# Fitting a nanobody to a DUF4258 domain-containing protein

This site posed a mixed chemical problem. Two strands and the loop between them presented exposed backbone, hydrophobic side chains and several arginines, with acidic residues close by. The target was a DUF4258 domain-containing protein from Terriglobia, and the binder was a nanobody. All structures and binding changes here were computed predictions, not experimental observations.

Target sequence: MNRRLSKQEAQKLLRYCAENGVVEPHPHFLSALRDDGLDLLDAMPVLKSGIVYDEPEFDVRFRQWRYKVEGKESGGRWLMIVFTFRADDETLLITAYLKAAGGRRG

Starting nanobody: QVQLVESGGGLVQAGGSLRLSCAASGSGIIIQNMGWYRQAPGKQRDFLAVIDYEGDTIYADSVKGRFTISRDNAKNTAYLQMNSLKVEDTAVYYCAAVARDDPNKAYWGQGTQVTVSS

Predicted complex (target, then binder):
């Protein structure tokens, strides 16, 4: 999908993909979670209930728009997930990292 | 390994045109994707256009019809033709590139200033 979604559209579509569509984790995403002692199940609450604060960025490597969602993973730590959409019902999870604090600051 | 050198920036009046160049250096390297971004002070970096080795292009909506990306594969060089320039186009313009043999790494130029005066 080469269309730029708004922050609100990306947040809503991600939730739809997690509940009703396809969630495809990239191997790098899984490796990043594992390095922090997490797995995909720990990340699912962020996909279903997280918030997209940042504007989308175009990734020249994959030639597609990417988005960031953040929220608390199953263990209560703040997790940022970078993702894109392959279709209207399919998200590709690209990478993740833990944050010291959640929410928009400033 | 890959170094990108942008050129062609400068001062231009609104309504004018400017052509940017981005040359990728590196022996025996095929550049798969080449793109242009810009960043004005205090703003997030904006995507403008990207072109792959086969010539397929993607443009940001904000520059469609005014900006044209092209490339010369023999020279590993991408170009950005900017027409009908507006004061709002004032920014530092950055080239980005991805080598075919290392598709997970993006190389960035140091940027070239474009200033559009009214």

Numbering is sequential along each chain rather than by an antibody scheme. Every swap was in the binder, and each variant was compared with the template, meaning the best design so far.

## T57I + V98P

With the starting template as the baseline, T57I + V98P lowered predicted affinity. V98 in CDR3 had rested against target V60 and R61, while T57 in CDR2 only grazed target R63. Proline may have distorted CDR3, but the variant gave no reliable pose to check.

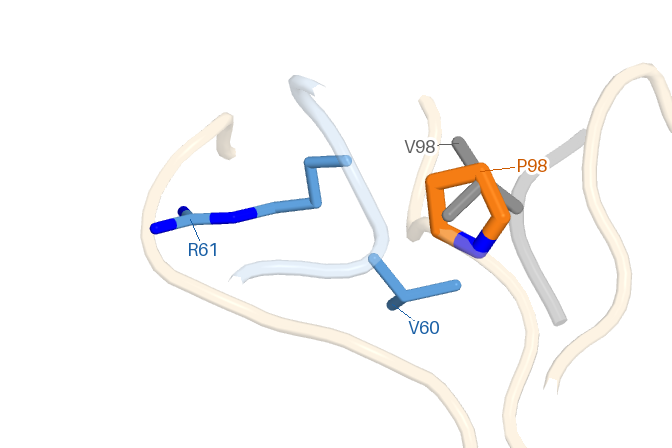
V98P overlaid on the earlier pose near target V60 and R61, with the old side chain gray, the new one orange and target residues blue. In every panel, a dashed line is a polar contact in that particular model; the text follows the consensus of the predictions, so the two can differ.

## I51Y + I58T + A96L

Consider I51Y + I58T + A96L: predicted affinity fell far below the template's. In CDR2, I58 had contacted target N2, F58 and R63, while I51 had no regular partner. A96 in CDR3 had touched target V60. Lost hydrophobic contact or crowding by leucine could be responsible, though the complex could not be placed confidently.

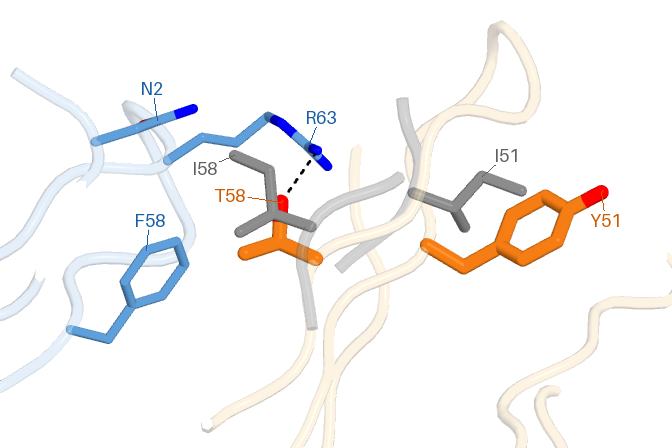
I58T and I51Y with target N2, F58 and R63.

## D52E + I58V

Taking on D52E + I58V brought a large predicted loss of binding. Both CDR2 residues had lain against target R63. Lengthening one and shortening the other may have spoiled a close fit despite the conserved chemistry, but the new geometry was uncertain.

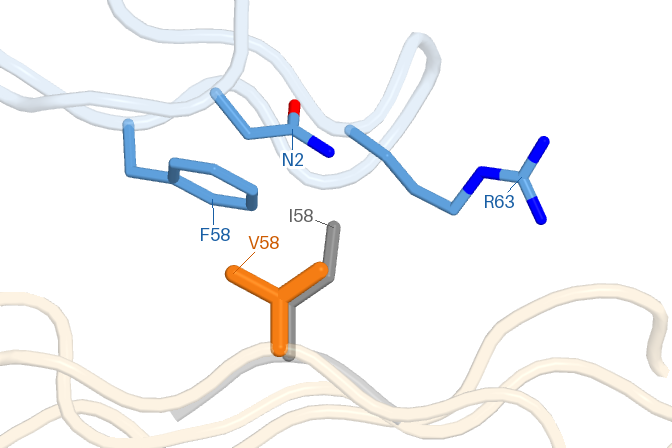
I58V with target N2, F58 and R63.

## I51Q + N104V

I51Q + N104V, applied to the template, yielded a looser predicted binder. N104 in CDR3 had made a backbone hydrogen bond to target R61, and I51 had no lasting contact. No dependable pose emerged, so altered loop shape or poorer internal packing remained guesses.

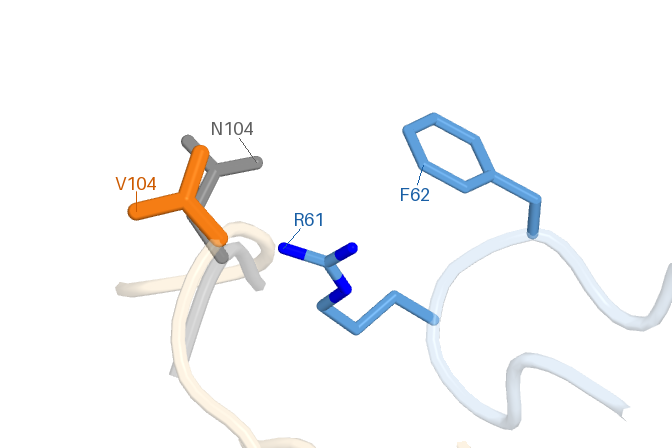
N104V with target R61 and F62.

## R100E + D101E + N104D

With R100E + D101E + N104D in place, the binder was predicted to outperform the template. The contacts did not explain why: positions 100 and 101 still lacked steady partners, and D104 kept the backbone bond to target R61. A more negative CDR3 plausibly suited the arginine-rich site. All three swaps were carried forward.

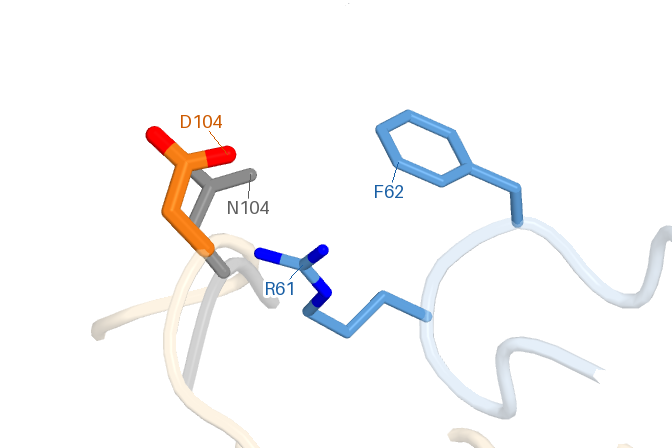
N104D with target R61 and F62.

## N33Y + D56N

The affinity computed for N33Y + D56N trailed the template's by a wide margin. N33 in CDR1 had hydrogen-bonded to the backbone of target V60 and R61, and D56 in CDR2 had formed a salt bridge with target R63. The pose was unresolved, but tyrosine probably could not fit like a small amide, and N56 lacked the charge for that bridge.

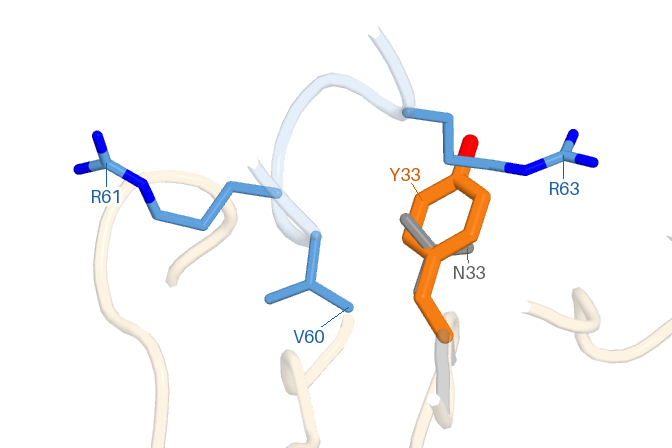
N33Y overlaid on the earlier pose near target V60, R61 and R63.

## D56N + D104Y

Against the template, D56N + D104Y lowered predicted affinity. N56 kept its backbone bond to target R63 but lost the salt bridge. Y104 retained the bond to target R61, hydrogen-bonded to target H26 and touched target F62. Those additions apparently did not repay the removal of two negative charges.

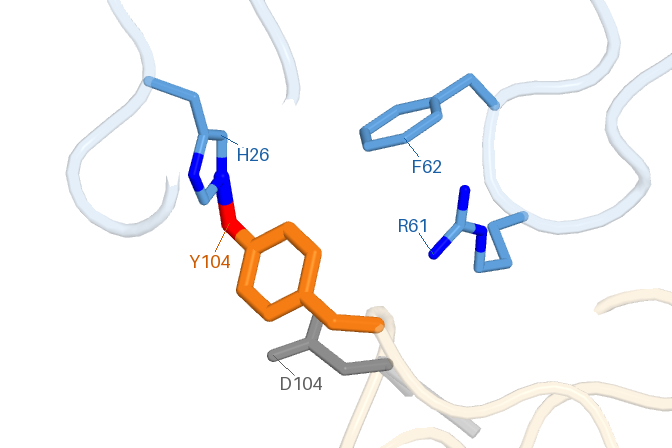
D104Y with target H26, R61 and F62.

## V98G + A106E

Consider V98G + A106E: predicted affinity rose above the template's. In CDR3, A106 had simply touched target R61, whereas E106 formed salt bridges with target R61 and R66, presumably outweighing repulsion from nearby target D59.

G98 gave up most of valine's contact with target V60 and R61, perhaps letting the loop resettle. Binder P103 now met target H26 and H28 and took over the backbone bond to target R61 from binder D104. Both swaps joined the template, their separate contributions unknown.

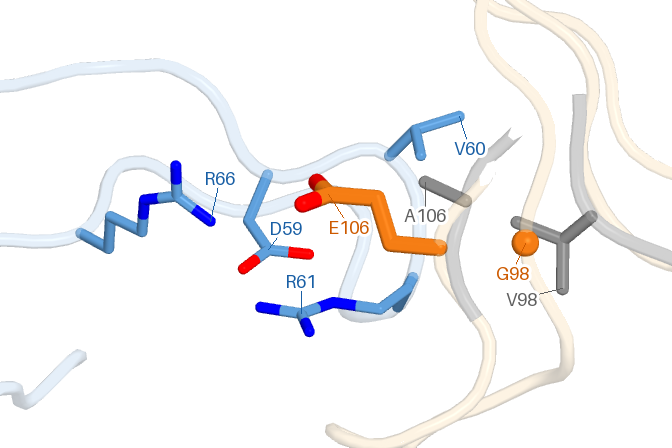
A106E and V98G with target D59, V60, R61 and R66.

## N33V + P103I + D104S

Adopting N33V + P103I + D104S meant a predicted loss of binding. V33 still touched the target loop, but its side chain could not hydrogen-bond. I103 lost proline's contacts with target H26 and F62, and S104 lost aspartate's hydrogen bond to target H28. Binder E106 also lost its bridge to target R61. Any of these could have contributed.

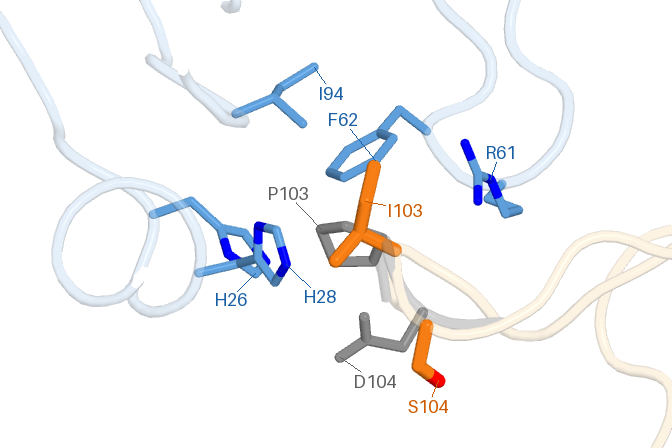
P103I and D104S with target H26, H28, R61, F62 and I94.

## G35Y + A99P + E100V

G35Y + A99P + E100V yielded a far looser binder in the prediction. G35 in CDR1 had just brushed target V60, A99 target R61, and E100 target R61 and R63. Without a trustworthy pose, crowding by tyrosine, strain from proline and lost charge all remained possible causes.

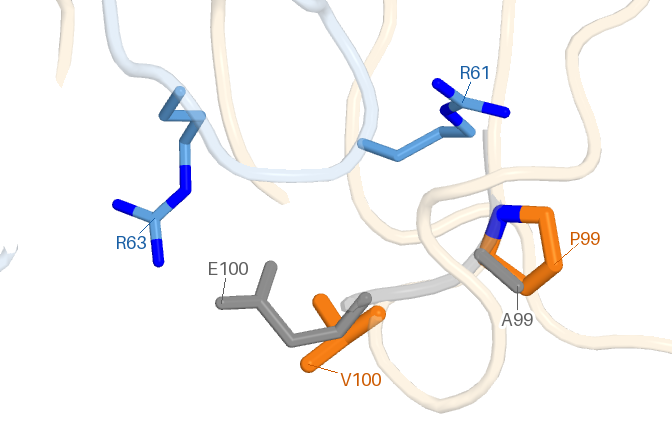
E100V and A99P overlaid on the earlier pose near target R61 and R63.

## I58R + E101Y

With I58R + E101Y in place, the modelled binder badly underperformed the template. I58 had leaned on target F58. By now, E101 had made backbone bonds to target H26 and R61, touched target F62 and formed a salt bridge with target R86. The added positive charge likely suited this site poorly, though no convincing pose was found.

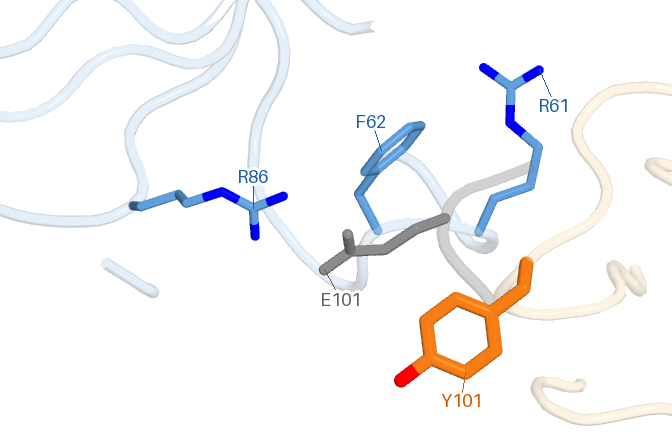
E101Y overlaid on the earlier pose near target R61, F62 and R86.

## E100P + E101D

The predicted affinity conferred by E100P + E101D roughly equalled the template's. The shorter D101 lost glutamate's contacts, including the bridge to target R86. P100 gained a backbone bond to target H26 and settled against target R61 and F62, which may have compensated. The template stayed unchanged.

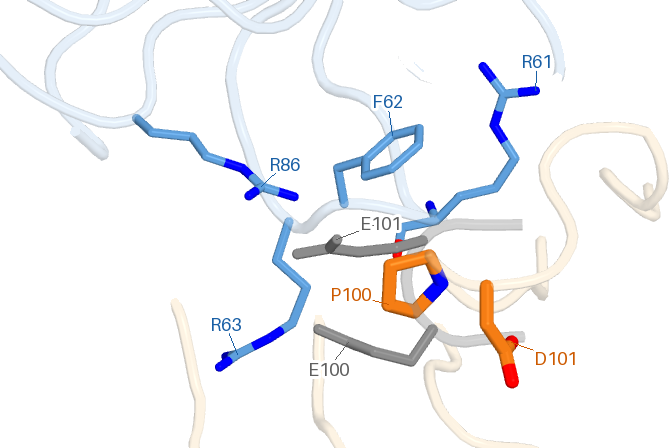
E100P and E101D with target R61, F62, R63 and R86.

## I58V + E100I + P103T

Relative to the template, I58V + E100I + P103T lowered computed affinity. The shorter V58 lost contact with target F58, and I100 removed a charge without finding a partner. T103 hydrogen-bonded to target H26 and kept target R61 and F62, but lost target H28 and I94. Thinner packing was one plausible cause.

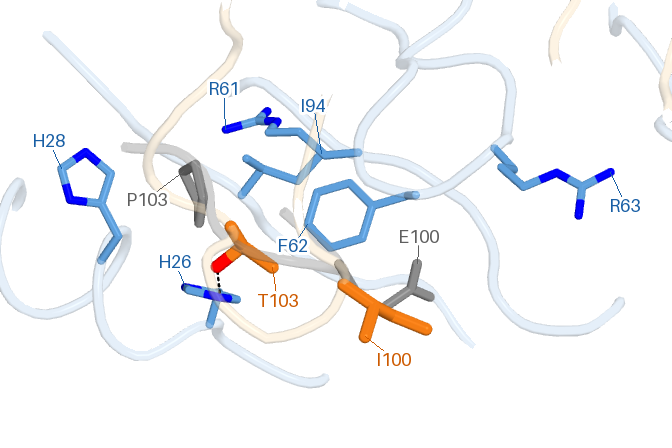
P103T and E100I with target H26, H28, R61, F62, R63 and I94.

## T57P + K105S

Consider T57P + K105S: predicted affinity was raised over the template's. Contacts offered no explanation, since position 57 still had no steady partner and position 105 in CDR3 still only skimmed target R61. Proline may have stiffened CDR2, or removing lysine may have eased repulsion. Both swaps were kept.

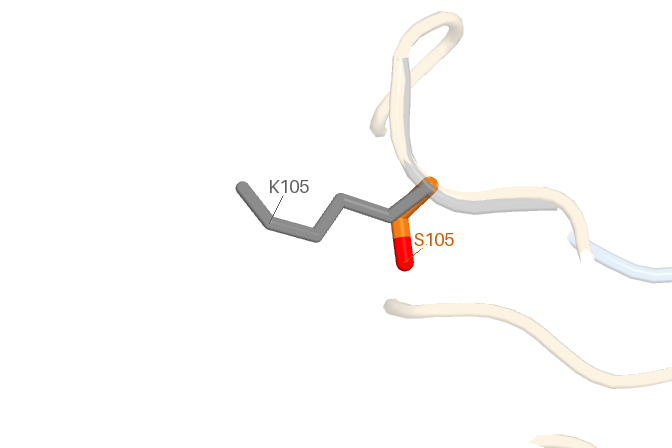
K105S, with no target residue close enough to be drawn.

## N33D + P103W + D104I

Taking on N33D + P103W + D104I produced a large predicted loss of binding. D33 gained a salt bridge to target R63 but lost both bonds to the target backbone, possibly because aspartate lacks asparagine's donor group. Binder D52 lost its own bridge to that arginine, and framework Y37 lost its bond to target V60. W103 shed most of proline's contacts, although I104 touched target H28 and picked up the backbone bond to target R61.

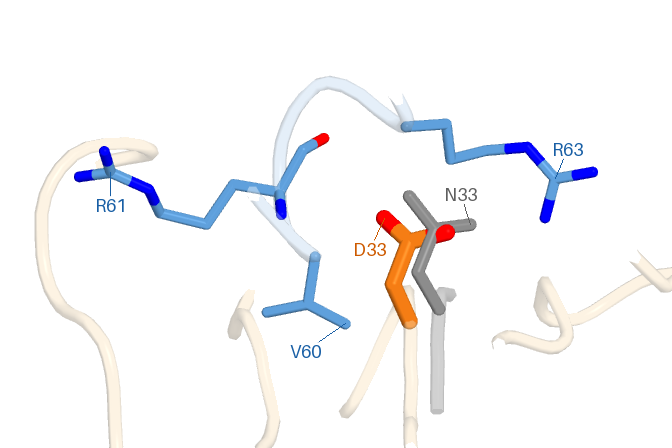
N33D with target V60, R61 and R63.

## N33V + I58W

N33V + I58W, applied to the template, yielded a far looser predicted binder. V33 again forfeited the bonds to the target backbone. W58 met target N2 and F58 instead of R63, while binder F47 lost target W65 and binder V50 lost target R63, suggesting that the larger ring disturbed neighbouring packing.

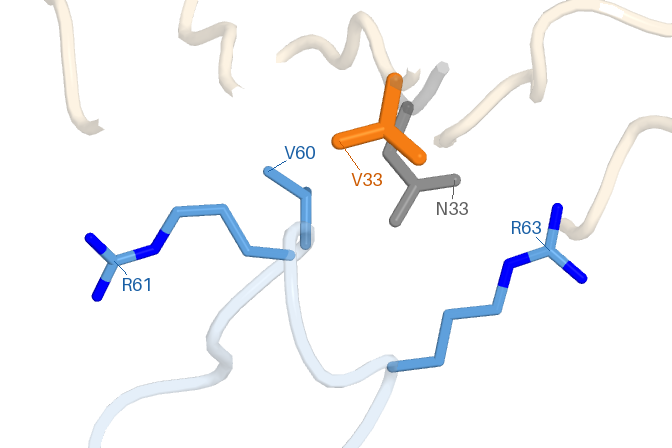
N33V with target V60, R61 and R63.

## The resulting design

The best design carried T57P + V98G + R100E + D101E + N104D + K105S + A106E and was predicted to bind far better than the start, with a confidently modelled interface.

Final sequence: QVQLVESGGGLVQAGGSLRLSCAASGSGIIIQNMGWYRQAPGKQRDFLAVIDYEGDPIYADSVKGRFTISRDNAKNTAYLQMNSLKVEDTAVYYCAAGAEEDPDSEYWGQGTQVTVSS

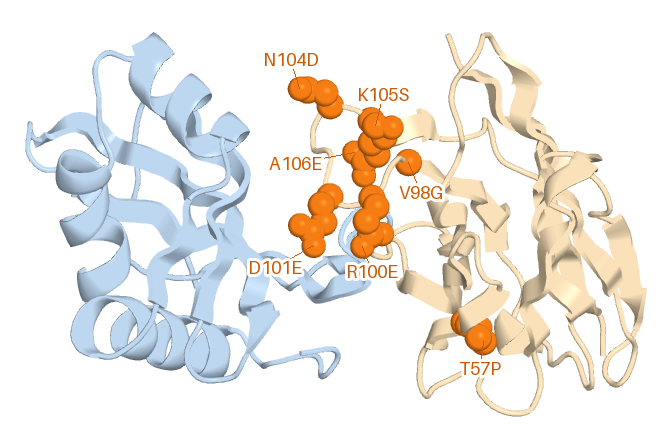
The whole final complex, with the target pale blue, the binder pale orange and side chains that differ from the start as orange spheres.

## What this target wants

The predictions favored hydrogen bonding to the target's exposed backbone at F58, V60 and R61, supplied by binder N33 and Y37. Around these, binder F47, V50, I58 and A96 provided hydrophobic packing against target F58, V60, R63 and W65. Compact P103 in the binder covered target H26, H28 and F62.

They also favored acidic binder residues: D52 and D56 beside target R63, D104 at target H28, and E106 by target R61 and R66, within a CDR3 that had shed positive charge.

The changes to avoid were replacing binder N33, I58 or P103, adding bulk beside target V60, and making the binding surface more positive. Every variant that did so fared worse in the predictions, although swaps always came in groups, so none could be blamed alone.